# Tuning a Nanobody Against a PTS Sugar Transporter Subunit

The target is subunit IIA of a PTS sugar transporter from *Georgenia*. Its site combines helices and loops, with exposed histidines among nonpolar and charged side chains.

Target sequence: MTAQAGPDEAAGGVPVRASFLRAAEDWRDGVRAAARLLVDLGTADEAYVDACVSTVEEHGPYIVLTPGVALAHARAEPGTTTEGLAAVRLGEPVRFGHPTNDPVDVVLAFSSGGSHMEMIRAMGKALTGGLADRLREADDVTAAERALAEAVRHG

Starting nanobody: QVQLQESGGGLVQPGGSLRLSCAASGFISSFDLMSWVRQAPGEGREWVSSINEEYGIKYYADSVKGRFTIARDNVKNTLYLLMDSLKSDDTAVYYCARLDIFNVGGDSWGQGTQVTVSS

Backbone model:
């Protein structure tokens, strides 16, 4: 039996990407940097990057889920996104305006092909299990990407 | 399908208070983000306040912090915005919104209630 469609493969399936930045100008730059990694993966487009920023502008800093961690995501036009997960680690954290979880040094972003439910559940579980500290402690991007892949696999 | 209906707006003098209500028809999950957003004449929408029931965390725009209080009554399935120390700059149509974070295309918005702060 040969599986051949898309990214639902045996090796974890969901594409992941990480980047380490010394700083971002503000929270918008942080969100754009993380969401743009999804464009690099081919799981989202530039309109999705803009949507991630607009969602925070419209609904406030609700995406800052735990101390220092934002999880950027947004509505996408049907058929324009597939599952992907990205992270940016910032050397200088940025402020989103969250009452208790600011400032943020880890900006996660994800895309999905439809419902966000599986990814949100996986990220909630992963953050409770220490994903943010593993990203902060990663020696290089490869180690960070391994942590992301484990998060979506164990989800 | 969730429907939202705002009420409680009206004319009030500067320094006055109002309580806005948003009655929801249908189930509102503890993971849903409930928000108040306002729009003054000729301006874009401005986010005011949100509540995430999962942890009871309340969020406020800097422009209203310390003057407005958001609250949710799960028994009555109603969201409130208690507005104190009102200023003329608070004049706007106030909308209640629900963001379904599991399906981003499922946002619900009410029709709005007018708040006018004028001497």
């Amino acid at each position: 039996m040969t599986a051949q469609a898309g990214p639902d493969e045996a090796a974890g399936g969901v594409p992941v990407r990480a980047s380490f930045l010394r700083a971002a100008e503000d929270w918008r730059d942080g969100v754009r940097a993380a969401a743009r990694l999804l464009v690099d993966l081919g799981t989202a487009d530039e309109a999705y990057v803009d949507a991630c920023v607009s969602t925070v502008e419209e609904h406030g800093p609700y995406i800052v889920l735990t101390p220092g961690v934002a999880l950027a995501h947004a509505r996408a036009e049907p058929g324009t996104t597939t599952e992907g997960l990205a992270a940016v680690r910032l050397g200088e954290p940025v402020r989103f305006g969250h009452p208790t979880n600011d400032p943020v040094d880890v900006v996660l972003a994800f895309s999905s092909g439809g419902s966000h439910m599986e990814m949100i559940r996986a990220m909630g579980k992963a953050l409770t299990g220490g994903l943010a500290d593993r990203l902060r402690e990663a020696d290089d991007v490869t180690a960070a990407e391994r942590a992301l892949a484990e998060a979506v696999r164990h989800g | 399908q969730v429907q939202l209906q705002e009420s409680g707006g009206g004319l009030v003098q500067p320094g006055g208070s109002l309580r806005l209500s948003c009655a929801a028809s249908g189930f509102i999950s503890s993971f849903d983000l409930m928000s108040w957003v306002r729009q003054a004449p000729g301006e874009g929408r401005e986010w005011v306040s949100s509540i995430n029931e999962e942890y009871g965390i309340k969020y406020y725009a800097d422009s209203v912090k310390g003057r407005f209080t958001i609250a949710r009554d799960n028994v009555k399935n109603t969201l409130y915005l208690l507005m104190d120390s009102l200023k003329s700059d608070d004049t706007a149509v106030y909308y209640c919104a629900r963001l379904d974070i599991f399906n981003v295309g499922g946002d619900s918005w009410g029709q709005g209630t007018q708040v006018t702060v004028s001497s």

Every structure and binding outcome here is computed, and none comes from an assay. Numbering runs sequentially along each chain, without an antibody scheme. Each mutant is built on, and compared with, the best binder so far, called the incumbent.

## 1. S35Q/I57Y/D107H

The binder's Ser35 (CDR1) and Asp107 (CDR3) graze target His59, while Ile57 (CDR2) grazes target Pro99. Once these substitutions are in the sequence, predicted affinity is much lower. No reliable complex emerges. Larger side chains may crowd the interface, but none can be blamed individually.

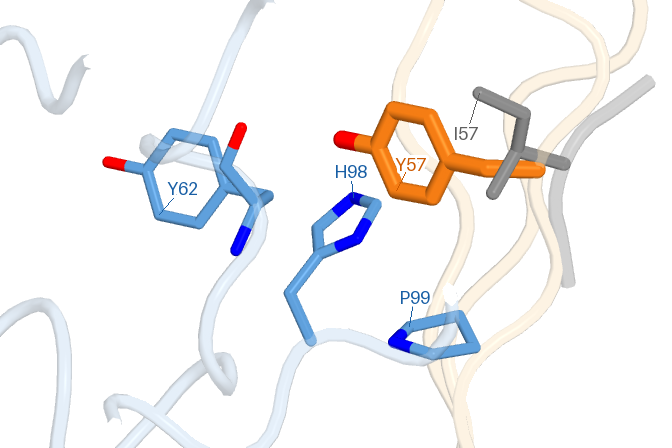
I57Y overlaid on the incumbent's pose near target Tyr62, His98 and Pro99, with the old side chain gray, the new orange and target residues blue. These views use one predicted model apiece and draw its polar contacts as dashes; the text goes by what most predictions agree on, which may be fewer bonds.

## 2. L33I/S35T/G105R

In CDR1, Leu33 rests against target His59 and Tyr62, and Ser35 brushes that histidine; CDR3's Gly105 skims target Arg75. With these substitutions, the nanobody is predicted to become a far weaker binder. Its placement is uncertain, perhaps because beta-branching or the bulky arginine disturbs the fit.

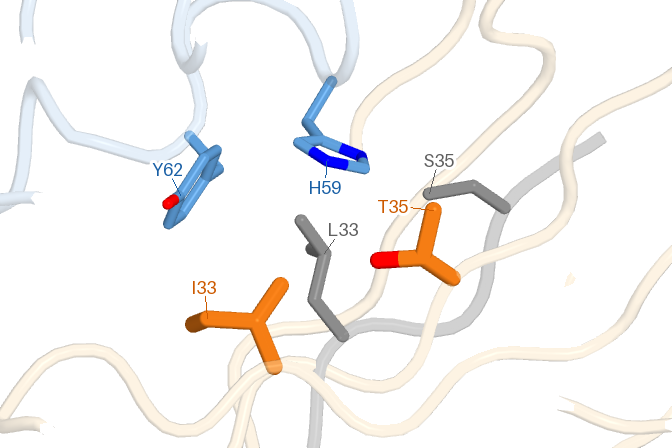
L33I/S35T beside target His59 and Tyr62.

## 3. F31N/F102L

Phe31 in CDR1 has no lasting contact. Phe102 in CDR3 lies against target Met117 and Ile120, and its backbone hydrogen-bonds to target Ser115 and His116. Carrying F31N/F102L, the binder is expected to attach about as firmly, so the incumbent stays. Leu102 keeps only the Met117 contact, a loss the outcome does not reflect.

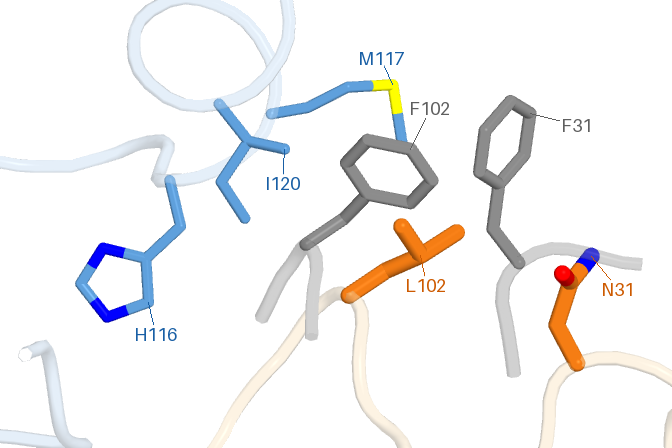
F31N/F102L with target His116, Met117 and Ile120.

## 4. I101V/D107E

In CDR3, Ile101 leans on target Tyr62, and Asp107 hardly reaches target His59. With I101V/D107E in the sequence, predicted affinity is higher, and this mutant becomes the incumbent. Val101 still meets Tyr62, while Glu107 hydrogen-bonds to His59. Glutamate's extra reach may outweigh its closeness to the target's negative Glu58, although neither substitution is tested alone.

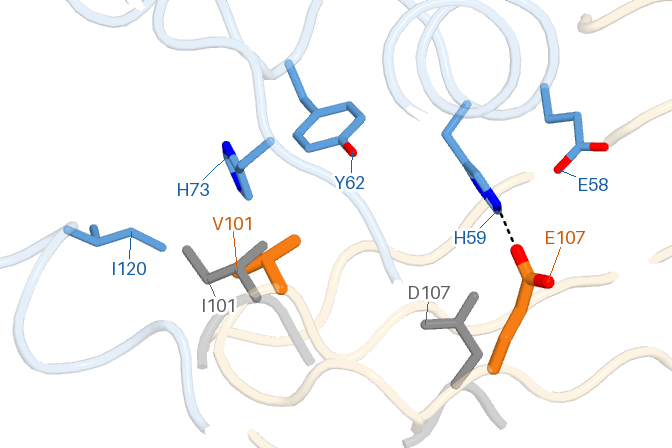
I101V/D107E with target Glu58, His59 and Tyr62.

## 5. D100N/N103D

Neither Asp100 nor Asn103, both in CDR3, touches the target consistently. Once the pair is introduced, the nanobody is modelled as a weaker binder, and the incumbent stands. Moving the negative charge might alter the loop, but there is no dependable structure to confirm this.

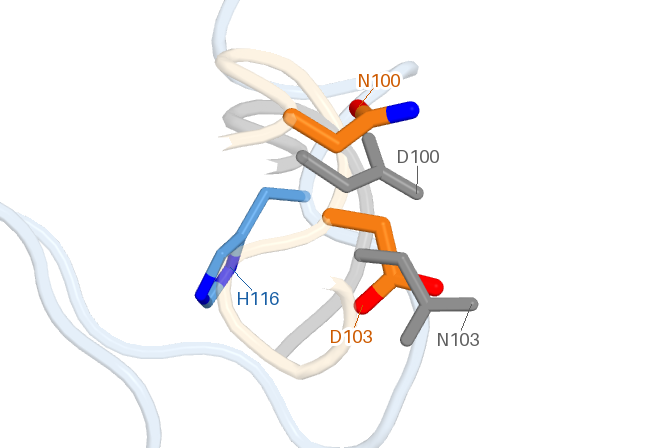
D100N/N103D near target His116.

## 6. F31N/E54K

Phe31 (CDR1) and Glu54 (CDR2) both lack stable target contacts. Carrying F31N/E54K, the binder is predicted to attach more firmly, and both substitutions are kept. The new residues find no partners either, so contacts do not explain the gain.

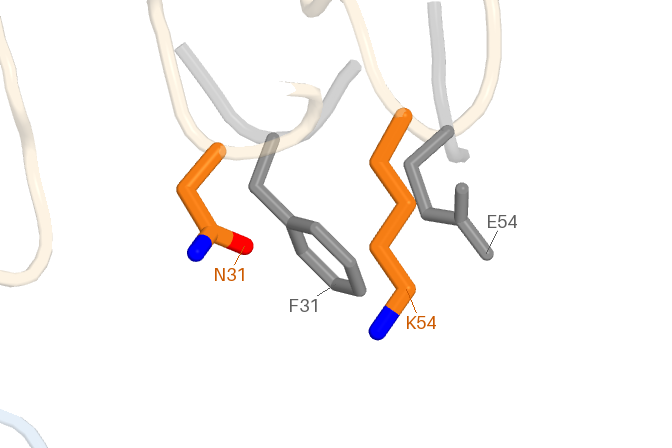
F31N/E54K, with no target residue near enough to draw.

## 7. S29F/F102L

Ser29 in CDR1 has no regular partner, whereas Phe102 covers target Met117 and Ile120. With S29F/F102L in place, computed affinity is lower. Leu102 touches the same pair, and Phe29 gains no contact. Since F102L also appears in a neutral mutant, the cost may come from Phe29 or the changed background.

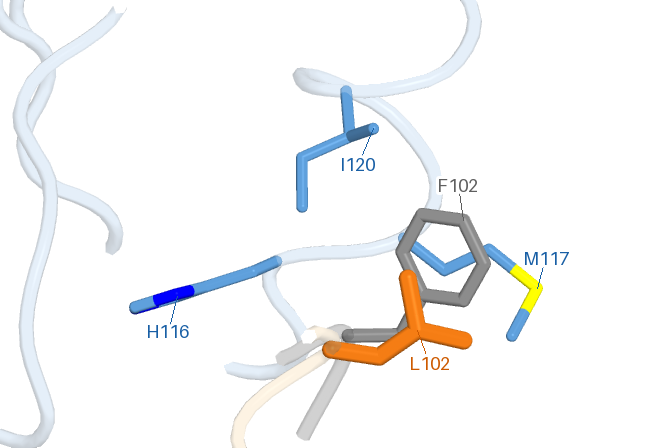
F102L beside target His116, Met117 and Ile120.

## 8. Y59D/L99D

The binder's Tyr59 (CDR2) nestles against target Pro61, Tyr62, His98 and Pro99, and its Leu99 (CDR3) against target His59 and Tyr62. Once both become aspartate, the nanobody is predicted to be a much weaker binder. No credible pose remains, probably because small, charged groups replace nonpolar packing against these rings.

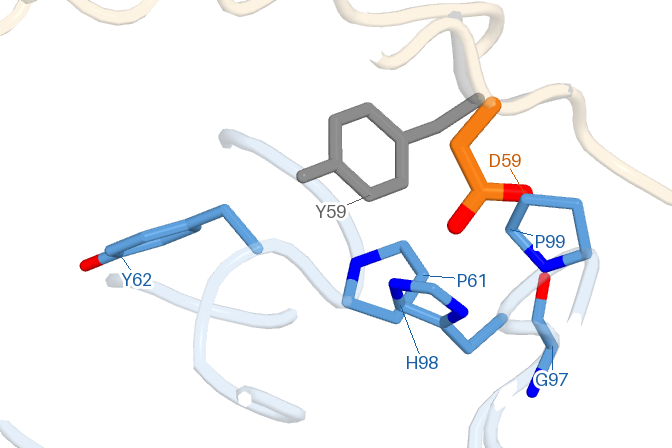
Y59D overlaid on the incumbent's pose, with target Pro61, Tyr62, His98 and Pro99.

## 9. Y59H/G106N

Binder Tyr59 occupies that same patch of rings, and Gly106 in CDR3 lightly touches target Arg75. Carrying Y59H/G106N, the binder is expected to attach far less firmly, and it cannot be placed reliably. Histidine may be too small and polar for the patch, or the loop may need glycine's flexibility.

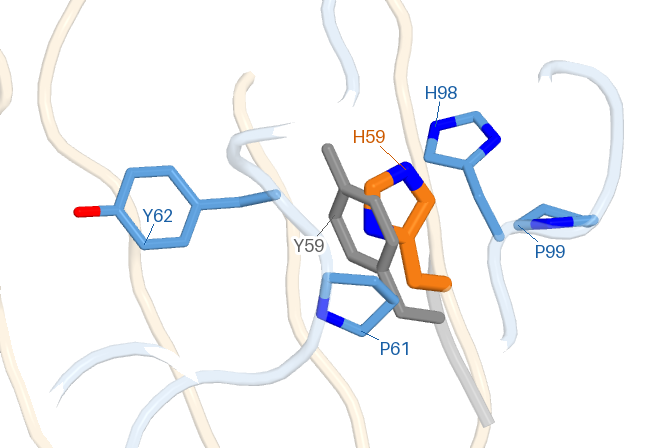
Y59H among target Pro61, Tyr62, His98 and Pro99.

## 10. E53L/D100N/N103D

Glu53 in CDR2, like Asp100 and Asn103 in CDR3, makes no persistent contact. Once all three substitutions are in the sequence, predicted affinity is higher, giving a new incumbent.

Asp103 hydrogen-bonds to target His73 and His116 and fits against Ala74, Arg75 and His116, a plausible home for a carboxylate. Leu53 and Asn100 remain unengaged. Elsewhere, binder Glu107 gains packing with target His59, binder Val101 loses target Tyr62 and a backbone hydrogen bond to His73, and binder Trp109 leaves target Glu58.

D100N/N103D fares worse in mutant 5, so its effect seems to depend on E53L, the inherited F31N/E54K, or both.

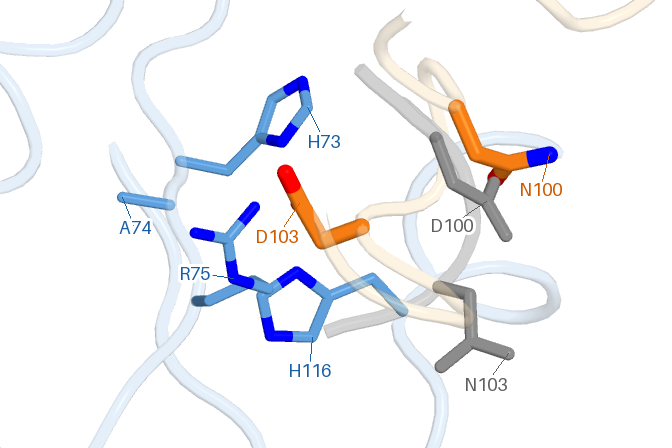
D100N/N103D with target His73, Ala74, Arg75 and His116.

## 11. Y59K

Binder Tyr59 still contacts target Pro61, Tyr62, His98 and Pro99. With lysine there, the nanobody is modelled as a far weaker binder, with no trustworthy pose. This substitution isolates the position: a flexible, charged chain apparently cannot replace the broad aromatic face, which also fits the aspartate and histidine results.

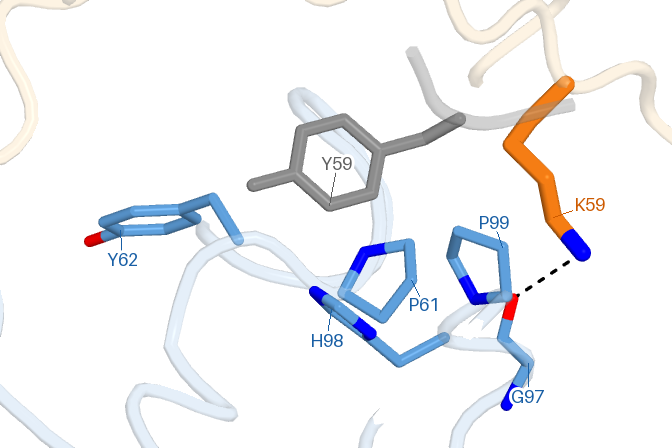
Y59K near target Pro61, Tyr62, His98 and Pro99.

## 12. I57N/L99Q/D103Y

Binder Ile57 grazes target His98 and Pro99, Leu99 presses on target His59 and Tyr62, and Asp103 bridges target His73 and His116. Carrying these substitutions, the binder is predicted to attach much less firmly. No convincing complex forms. Lost nonpolar packing and lost carboxylate hydrogen bonds are both plausible causes.

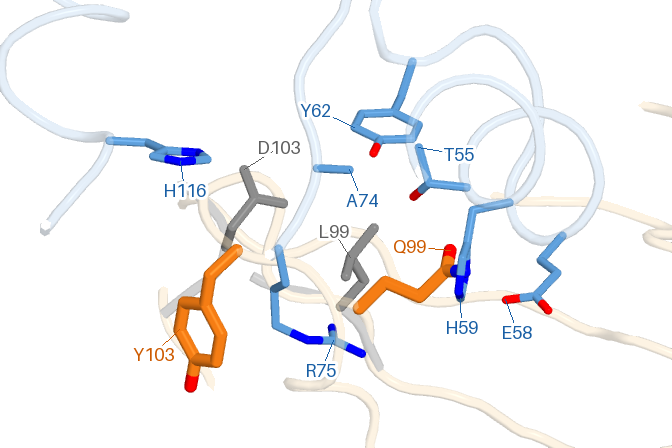
L99Q/D103Y overlaid on the incumbent's pose, with target His59, Tyr62, Arg75 and His116.

## 13. L33F/F102R

Binder Leu33 meets target His59 and Tyr62, and Phe102 meets target Met117 and Ile120. With L33F/F102R in the sequence, computed affinity is far lower, and the binding geometry is unresolved. Phenylalanine may overfill position 33, or arginine may suit the nonpolar helix surface poorly.

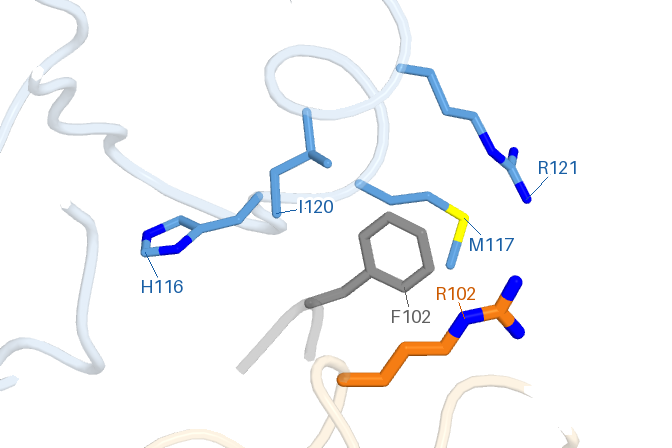
F102R overlaid on the incumbent's pose, with target His116, Met117, Ile120 and Arg121.

## 14. N52D

Asn52 in CDR2 has no sustained target contact. Once N52D is introduced, the nanobody is predicted to become a tighter binder, and the substitution is retained. Asp52 also lacks a partner, but binder Val101 regains target Tyr62, suggesting an indirect effect on loop position.

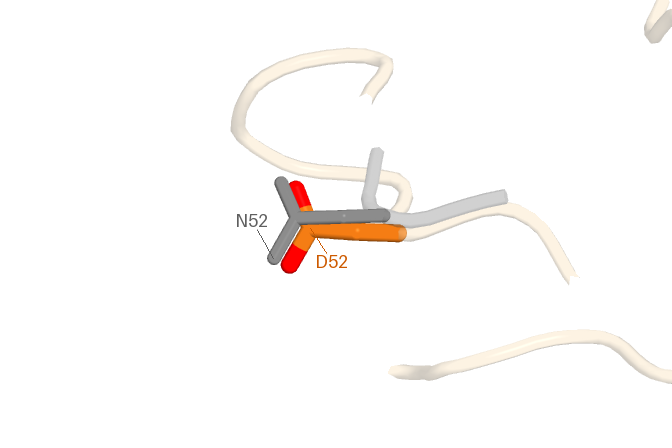
N52D, with no target residue within drawing range.

## 15. D103P

Binder Asp103 hydrogen-bonds to target His73 and His116 and sits against Ala74 and Arg75. Carrying D103P, the binder is expected to attach less firmly, so aspartate stays. Pro103 touches target His116 and Met117, while binder Phe102 trades Met117 for target Tyr62, Leu65 and His73. The new packing apparently fails to repay the lost hydrogen bonds.

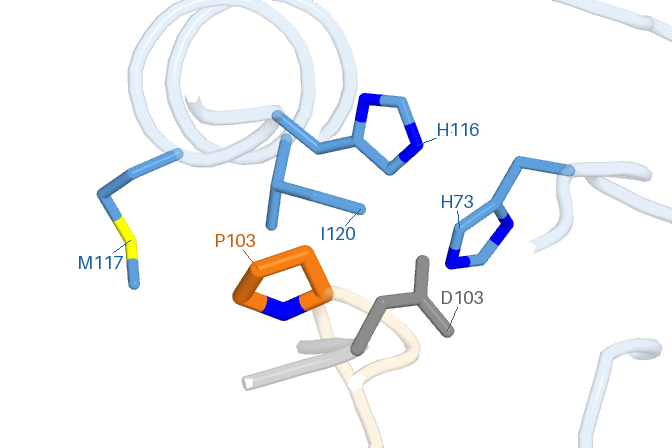
D103P with the incumbent overlaid on the new pose, showing target His73, His116, Met117 and Ile120.

## What this target wants

The best design carries F31N/N52D/E53L/E54K/D100N/I101V/N103D/D107E. Its interface is modelled with confidence, and its predicted binding is far better than at the start.

Final sequence: QVQLQESGGGLVQPGGSLRLSCAASGFISSNDLMSWVRQAPGEGREWVSSIDLKYGIKYYADSVKGRFTIARDNVKNTLYLLMDSLKSDDTAVYYCARLNVFDVGGESWGQGTQVTVSS

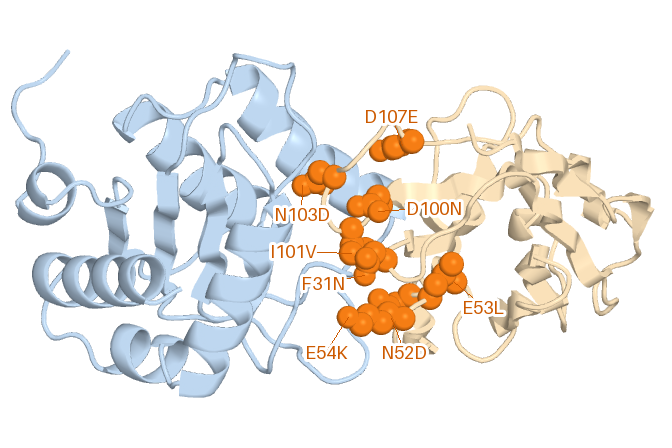
The final complex, with the target pale blue, the binder pale orange and substituted side chains as orange spheres.

The predictions favor a nonpolar core: binder Leu33 and Leu99 against target His59 and Tyr62, Val101 against that tyrosine, and aromatic Tyr59 across the target's Pro61, Tyr62, His98 and Pro99. Binder position 102 suits a hydrophobic side chain facing target Met117 and Ile120. The framework also participates, though it is never varied: Trp47 lies along target residues 58–61, and Arg45 forms a salt bridge with target Glu58.

Around this core, the favored designs offer carboxylates to histidines, with binder Asp103 reaching target His73 and His116, and binder Glu107 reaching target His59.

The predictions argue against replacing binder Tyr59 with a charged residue or Asp103 with proline. Less certainly, because the substitutions come in groups, they discourage reshaping positions 33 and 35 or making 99 and 102 polar. Noncontacting residues, such as binder position 52, can matter too, and a pair rejected in one background may deserve another look in the next.